Scientist: The target is a haemin-degrading HemS/ChuX domain-containing protein from Enterobacteriaceae.

Target sequence: MNHYTRWLELKEQNPGKYARDIAGLMNISEAELAFARVTHDAWRMRGDIREILAALESVGETKCICRNEYAVHEQVGAFTNQHLNGHAGLILNPRALDLRLFLNQWASVFHIKENTARGERQSIQFFDHQGDALLKVYATDNTDMAAWSELLARFIIF

Starting minibinder: MVENRLYFLDGDKIIPFPLKVGILKPFVSVIRFARRRGVSVSEINEIFEEFKDDVERGRISPDEEIDYLYRKIREVARRNRGRGGRRRR

Predicted complex (target, then binder):
Amino acid sequence: MNHYTRWLELKEQNPGKYARDIAGLMNISEAELAFARVTHDAWRMRGDIREILAALESVGETKCICRNEYAVHEQVGAFTNQHLNGHAGLILNPRALDLRLFLNQWASVFHIKENTARGERQSIQFFDHQGDALLKVYATDNTDMAAWSELLARFIIF
Amino acid sequence: MVENRLYFLDGDKIIPFPLKVGILKPFVSVIRFARRRGVSVSEINEIFEEFKDDVERGRISPDEEIDYLYRKIREVARRNRGRGGRRRR
């Protein structure tokens, strides 16, 4: 049984669990799960991390989620005021979308579509070398969806 | 306007923490350090408001941010121990 079929079974059996939890039940990384969904509801993106982050400024508002075993941090804002040429990358907006990015940890990127009770959700998800999620960037109702689609067309691996 | 939110996890339970922090997860360790030292949510918010002002004004550089925050937390923790001593029974 392949990972995609297992994912569908576990999602049906566990409707309240998210991809992070289901990947745990499958004993695979969240990135491996994202890869298993490619050709269905996920798309690999080019590993041009700095270029993708730069292009994200054009889409306007996003919702960004960082999570570890202790906390979930949600931020809403645009990828403005970027400083990506140093040792640490900066998205420097202390009262909005504010990120400190250690880009050498960043290994893979996927576009993911999800069907939810509130409709379709789209995201760009970044994973480290171990396949753990570093950052999830969601389109919101205020996102410039034409710019979002143009970004995806530039970076998705067909 | 959507408010930025930080949630601390306690097992499988999400505990809402009304701390407005526009800061990446490495600063989550700073907040947990403050809580372990008895620094209140109100005091953490005051520290972070001063921090945000200083960042906006260019008074601290990004590579100084973690040390700045730990220093401020230790200062508040020291003050609180002084007050706690006065309330000893």

Colleague: All structures and effects on binding here are computed, not measured, and reflect how a prediction model judges the interface.

Scientist: The first variant makes I23T and K52W in the binder. Ile23 has no lasting contact, while Lys52 lies against the target's Pro94 and like-charged Arg95.

Colleague: It scores below the starting design, which remains the template. No reliable pose emerges, so neither substitution can be singled out.

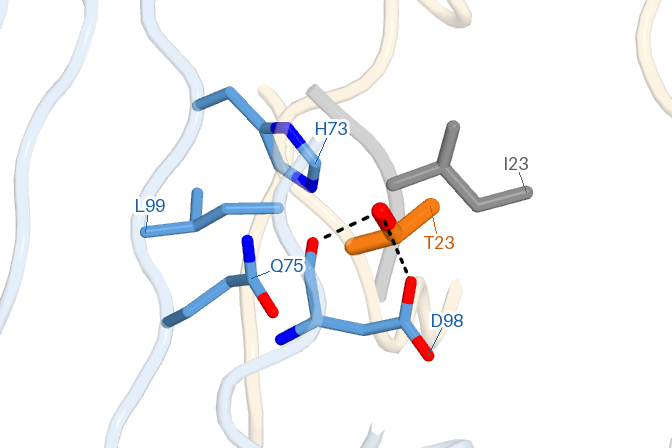
I23T near target His73, Gln75, Asp98 and Leu99, with the old side chain gray, the new orange and target residues blue. Dashes in these pictures mark polar contacts in a single prediction; the text follows the consensus of the predictions, so the two can differ.

Scientist: What about F8Y with K52D? Phe8 grazes the target's Tyr70 and Ala71, and Lys52 again starts beside Arg95.

Colleague: This also scores below the template, without a trustworthy pose. Aspartate might seem suited to the target's arginine, but this pairing shows no benefit.

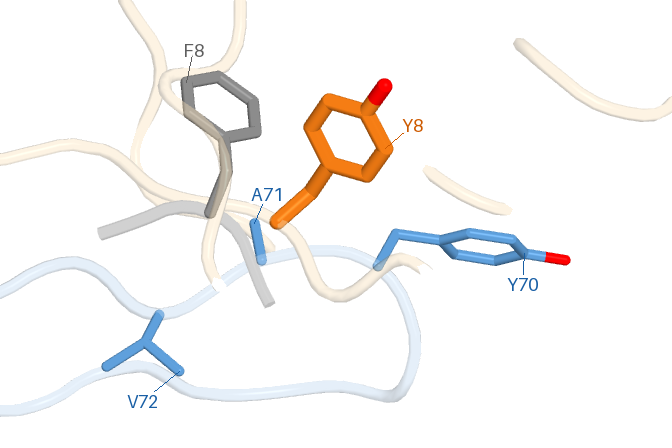
F8Y beside target Tyr70, Ala71 and Val72.

Scientist: Next come K20E, K25N and I31V. Only Lys25 reaches the target, brushing Asn68.

Colleague: The trio is predicted to boost binding and becomes the template. The binder shifts: Asn25 hydrogen-bonds to target His73 and the Asp98 backbone, Val31 meets Tyr70 and Ala71, and Glu20 skims Arg95. Binder Val28 gains contact with Cys66, Asn68 and Val72, while the second helix loses its salt bridges to Arg95. A closer fit of the first helix probably outweighs that loss, though the credit is shared.

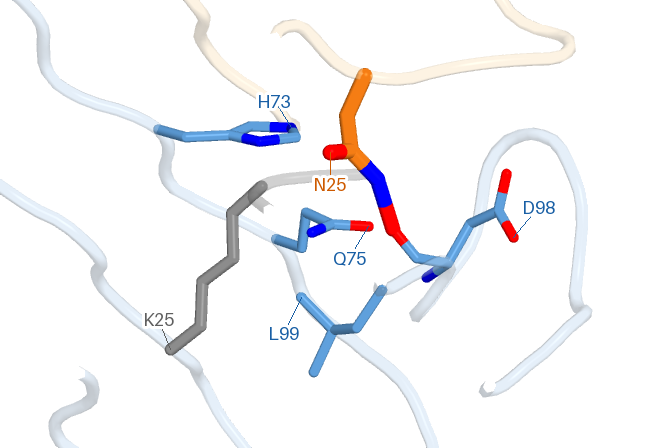
K25N near target His73, Gln75, Asp98 and Leu99, with the old binder laid onto the new pose.

Scientist: And R5K, E20I and V31I? Arg5 pairs its backbone with target Glu74, Glu20 skims Arg95, and Val31 rests on Tyr70 and Ala71.

Colleague: That scores far below the template. Lys5 keeps the backbone bond, but both isoleucines are out of contact, and the binder moves, undoing Val28's gains. Isoleucine's extra carbon at 31 may keep the helix from seating closely.

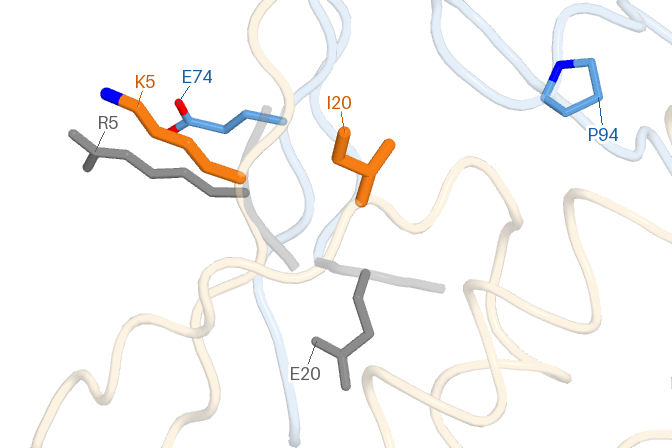
R5K and E20I with target Glu74 and Pro94.

Scientist: Consider P26I, S29N and R32P. Pro26 lacks a stable contact and Ser29 brushes target Asn68. Arg32 lies along Asn68 and Tyr70, forming a salt bridge with Glu69.

Colleague: Predicted binding diminishes sharply, and the placement is uncertain. Proline cannot form that bridge and may distort the helix.

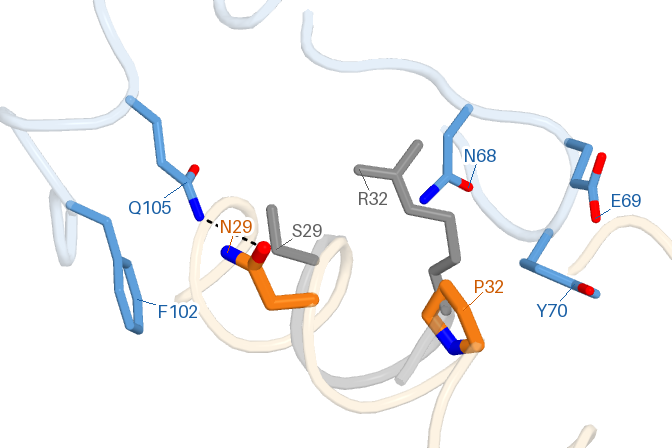
R32P and S29N near target Asn68, Glu69 and Tyr70.

Scientist: What about F27L, R32N and I66H? Phe27 has no regular partner, Arg32 bridges to target Glu69, and Ile66 leans on target Arg100 and Phe102.

Colleague: The variant scores far below the template and finds no dependable pose. Losing both a positive charge and a hydrophobic contact could explain it.

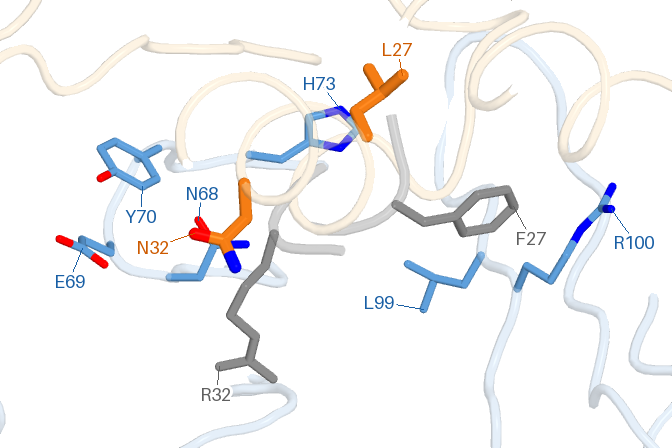
R32N and F27L near target Asn68, Glu69, Tyr70 and His73.

Scientist: Then L9F, N25Q and V31L. Leu9 covers target Glu69 through Val72, bonding to Tyr70's backbone. Asn25 bonds to His73 and Asp98, and Val31 touches Tyr70 and Ala71.

Colleague: They are predicted to diminish binding greatly, leaving no credible pose. Each side chain grows, perhaps crowding a snug interface.

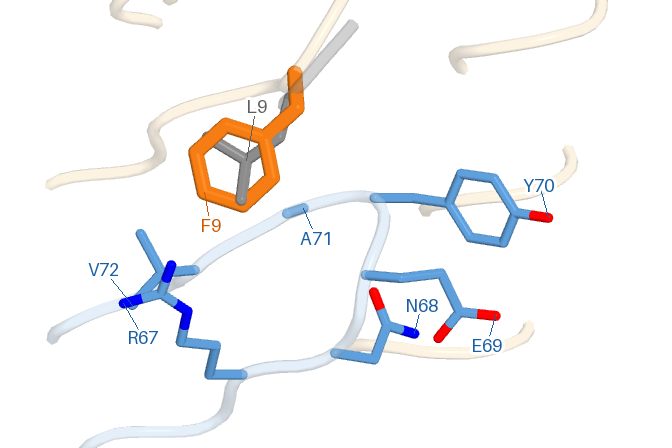
L9F beside target Arg67 through Val72.

Scientist: How about R5E, R35F and P62F? Arg5 pairs with target Glu74's backbone, Arg35 lies against Tyr70, and Pro62 against Leu92.

Colleague: This scores below the template. Glu5 retains the backbone bond, but Phe35 disengages. Phe62 reaches target Arg100 and Phe102 while binder Ile66 loses both, so the ring may merely displace a useful contact. Binder Leu9 also leaves Val72.

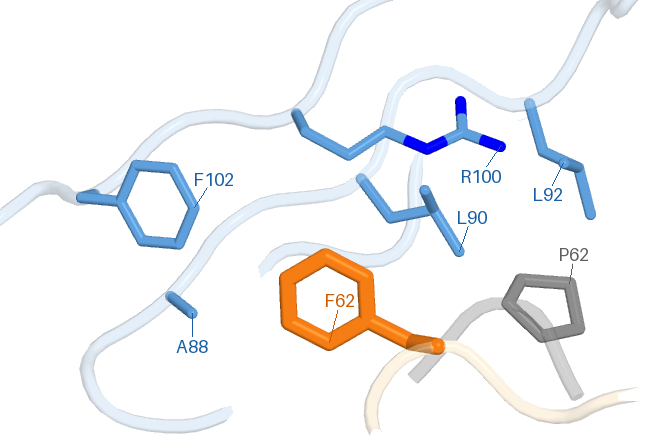
P62F among target Leu90, Leu92, Arg100 and Phe102.

Scientist: What do L6H and L24Y do? Leu6 sits against target His73, and Leu24 just reaches Asp98.

Colleague: Together they score far below the template, with no convincing placement. More polar rings may fit poorly where the leucines sit.

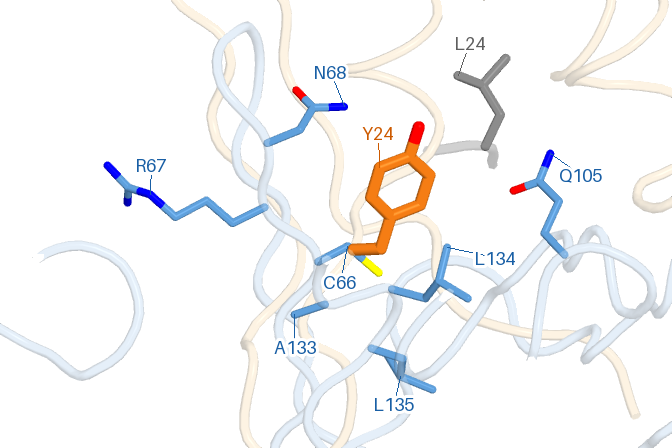
L24Y near target Cys66, Arg67 and Asn68, with the variant laid onto the template's pose.

Scientist: Now E3Y and S42E. Neither Glu3 nor Ser42 holds a contact with the target.

Colleague: The pair is predicted to boost binding, and both are carried forward. Tyr3 rests on target Val76 and bonds to its backbone, while Glu42 stays clear. Tyrosine favors strands and offers valine a hydrophobic face, plausibly extending the strand pairing.

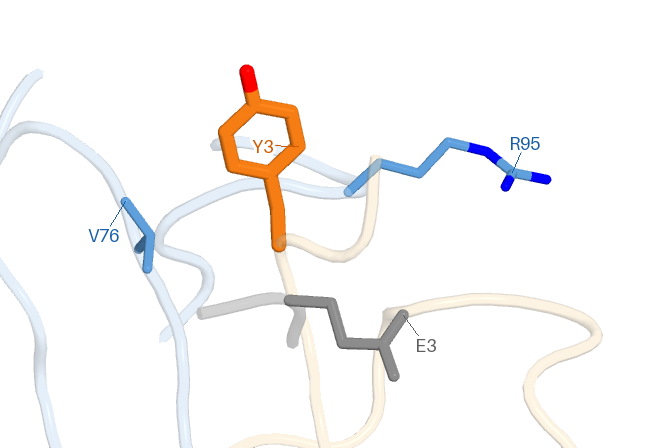
E3Y with target Val76 and Arg95.

Scientist: Take R32H, R35K and E65L. Both arginines touch target Tyr70, Arg32 bridges to Glu69, and Glu65 bridges to Arg100.

Colleague: Predicted binding diminishes steeply, and the pose is unresolved. Leucine is uncharged and histidine mostly so, which probably sacrifices those salt bridges.

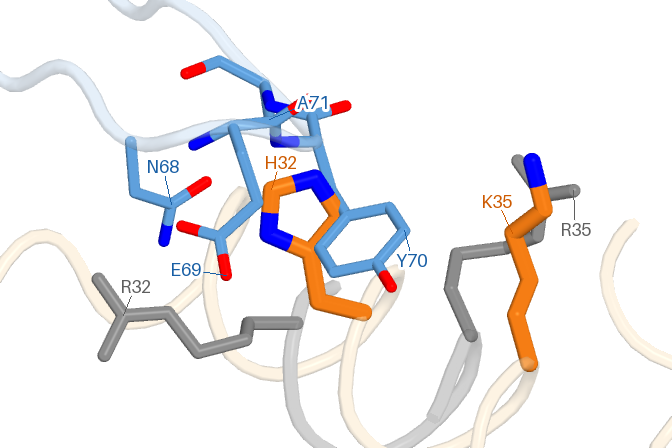
R32H and R35K near target Asn68 through Ala71, with the variant laid onto the template's pose.

Scientist: And F27D with E46R? Phe27 now lies against target Ala71 and His73, while Glu46 has no partner.

Colleague: It scores above the template and replaces it. Asp27 only grazes target Arg100, and Arg46 stays off the interface. A negative charge near that arginine may help, but the contacts don't really explain the gain.

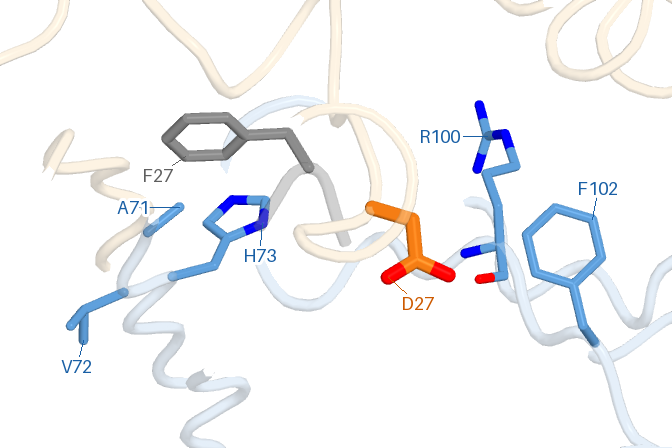
F27D near target Ala71, His73, Arg100 and Phe102.

Scientist: What about I23N and R32K? Ile23 brushes target Arg95, and Arg32 spans Asn68, Glu69 and Tyr70 with its salt bridge.

Colleague: The combination scores far below the template and cannot be placed reliably. Lysine preserves the charge, so something subtler, or the more polar residue at 23, may matter.

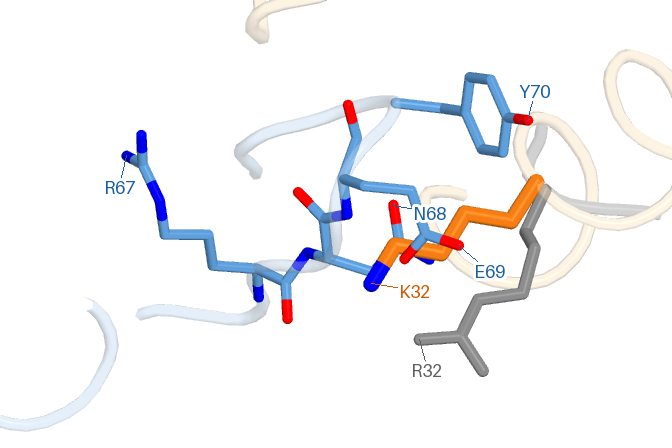
R32K near target Arg67 through Tyr70, with the variant laid onto the template's pose.

Scientist: Suppose R32K accompanies Y3E instead. Arg32 has those same partners, and Tyr3 touches target Glu74 and Val76, bonding to the latter's backbone.

Colleague: That is predicted to diminish binding. Lys32 keeps arginine's contacts, but Glu3 only skims Glu74. Binder Asn4 trades its hydrogen bonds with His73 and Gln75 for one to Arg95's backbone. The strand's end seems to loosen, consistent with tyrosine helping there.

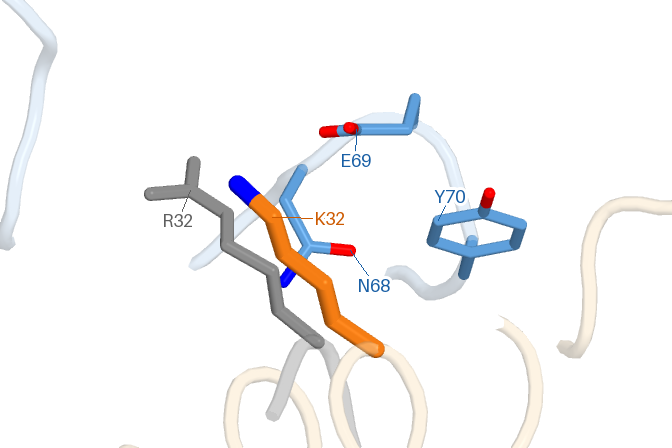
R32K with target Asn68, Glu69 and Tyr70.

Scientist: Next, L6G and S29D. Leu6 rests against target His73, and Ser29 lightly contacts Asn68.

Colleague: They score far below the template, with the pose in doubt. As with histidine here, losing leucine's hydrophobic contact may hurt, and glycine could also make the strand floppier.

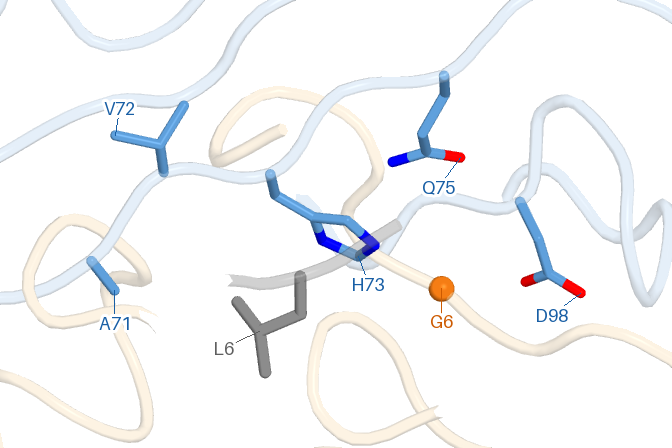
L6G near target Val72, His73 and Gln75, with the variant laid onto the template's pose.

Scientist: How do R32F and I66M fare? Arg32 bridges to target Glu69, and Ile66 nestles against Arg100 and Phe102.

Colleague: A large drop in binding is predicted, and no clear pose forms. Methionine remains hydrophobic, so the lost charge is the more obvious suspect, though neither is tested alone.

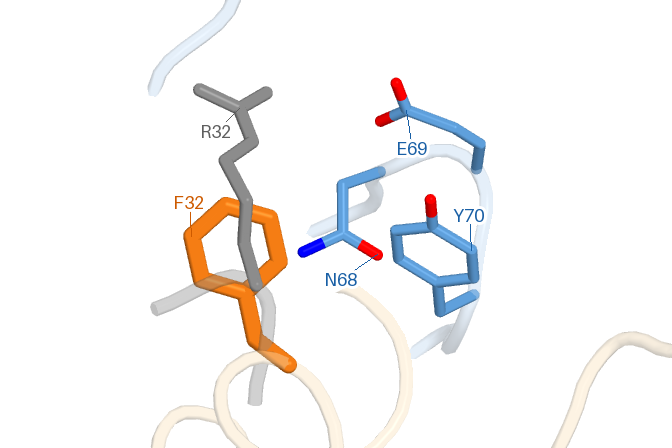
R32F beside target Asn68, Glu69 and Tyr70.

Scientist: What about I23N, P26A and R32K? Ile23 brushes target Arg95, Pro26's backbone bonds to His73, and Arg32 bridges to Glu69.

Colleague: This scores below the template, though it holds a pose. Lys32 keeps the bridge, Asn23 grazes the target around Arg95, and Ala26 touches Arg100 without the His73 bond. Binder Tyr3 loses Glu74, and Asn4 its bond to Gln75. A more flexible loop may weaken the neighboring strand's grip.

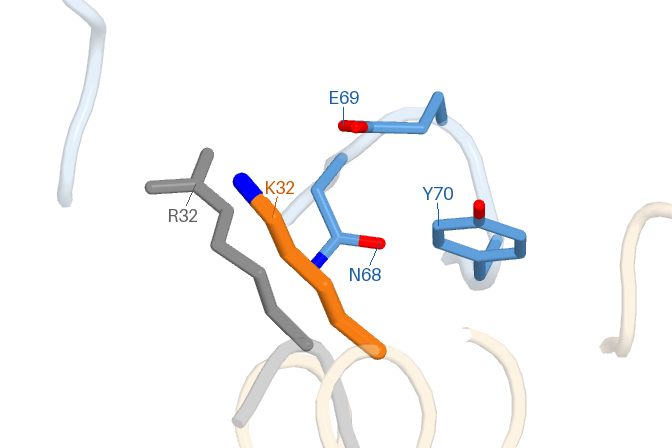
R32K alongside target Asn68, Glu69 and Tyr70.

Scientist: And I23N and R32K with D63E? Ile23 and Arg32 start as before, and Asp63 just touches target Leu90.

Colleague: The variant scores far below the template, without a believable pose. The shared pair fares badly even without D63E, so the longer acid need not be responsible.

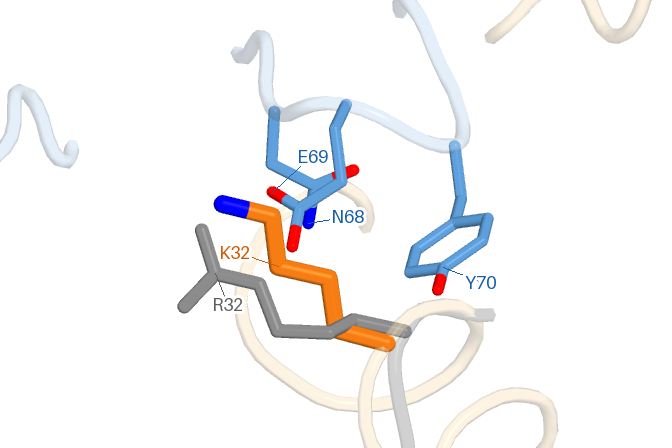
R32K near target Asn68, Glu69 and Tyr70, with the variant laid onto the template's pose.

Scientist: Which design is best overall?

Colleague: The one carrying E3Y, K20E, K25N, F27D, I31V, S42E and E46R. It scores far above the start, with a confidently predicted interface.

Its sequence is: MVYNRLYFLDGDKIIPFPLEVGILNPDVSVVRFARRRGVSVEEINRIFEEFKDDVERGRISPDEEIDYLYRKIREVARRNRGRGGRRRR

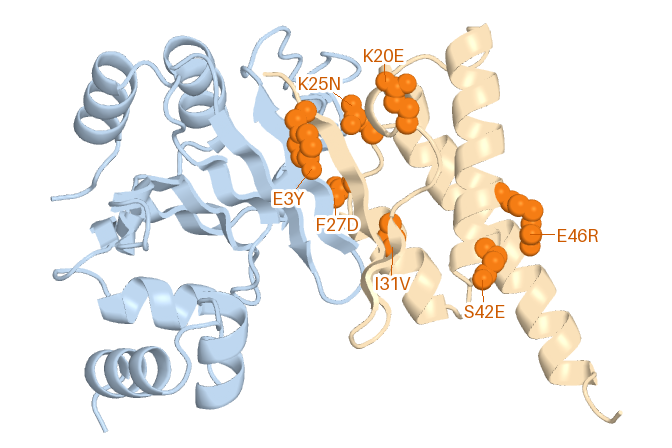
The final complex, with the target pale blue, the binder pale orange and side chains that differ from the start as orange spheres.

Scientist: So what does this target want?

Colleague: The predictions favor a binder strand pairing with target Tyr70 through Val76, using backbone bonds from positions 3, 5, 7 and 9. They favor an aromatic residue at 3, hydrogen-bonding asparagine at 4, and leucines at 6 and 9. In the binder's loop, Asn25 and Pro26 supply hydrogen bonds to target Asp98 and His73, while compact valines at 28 and 31 seat the first helix around Ala71.

Complementary charges surround these contacts: binder Arg32 and Arg36 face target Glu69, Glu20 faces Arg95, and Glu65 faces Arg100. Binder Arg35 covers Tyr70, Pro62 meets Leu92, and hydrophobic Ile66 meets Phe102.

The predictions argue against enlarging residues 9, 25 and 31, giving up Leu6, or replacing Arg32, especially with an uncharged residue. Because substitutions always come in groups, these preferences remain inferences.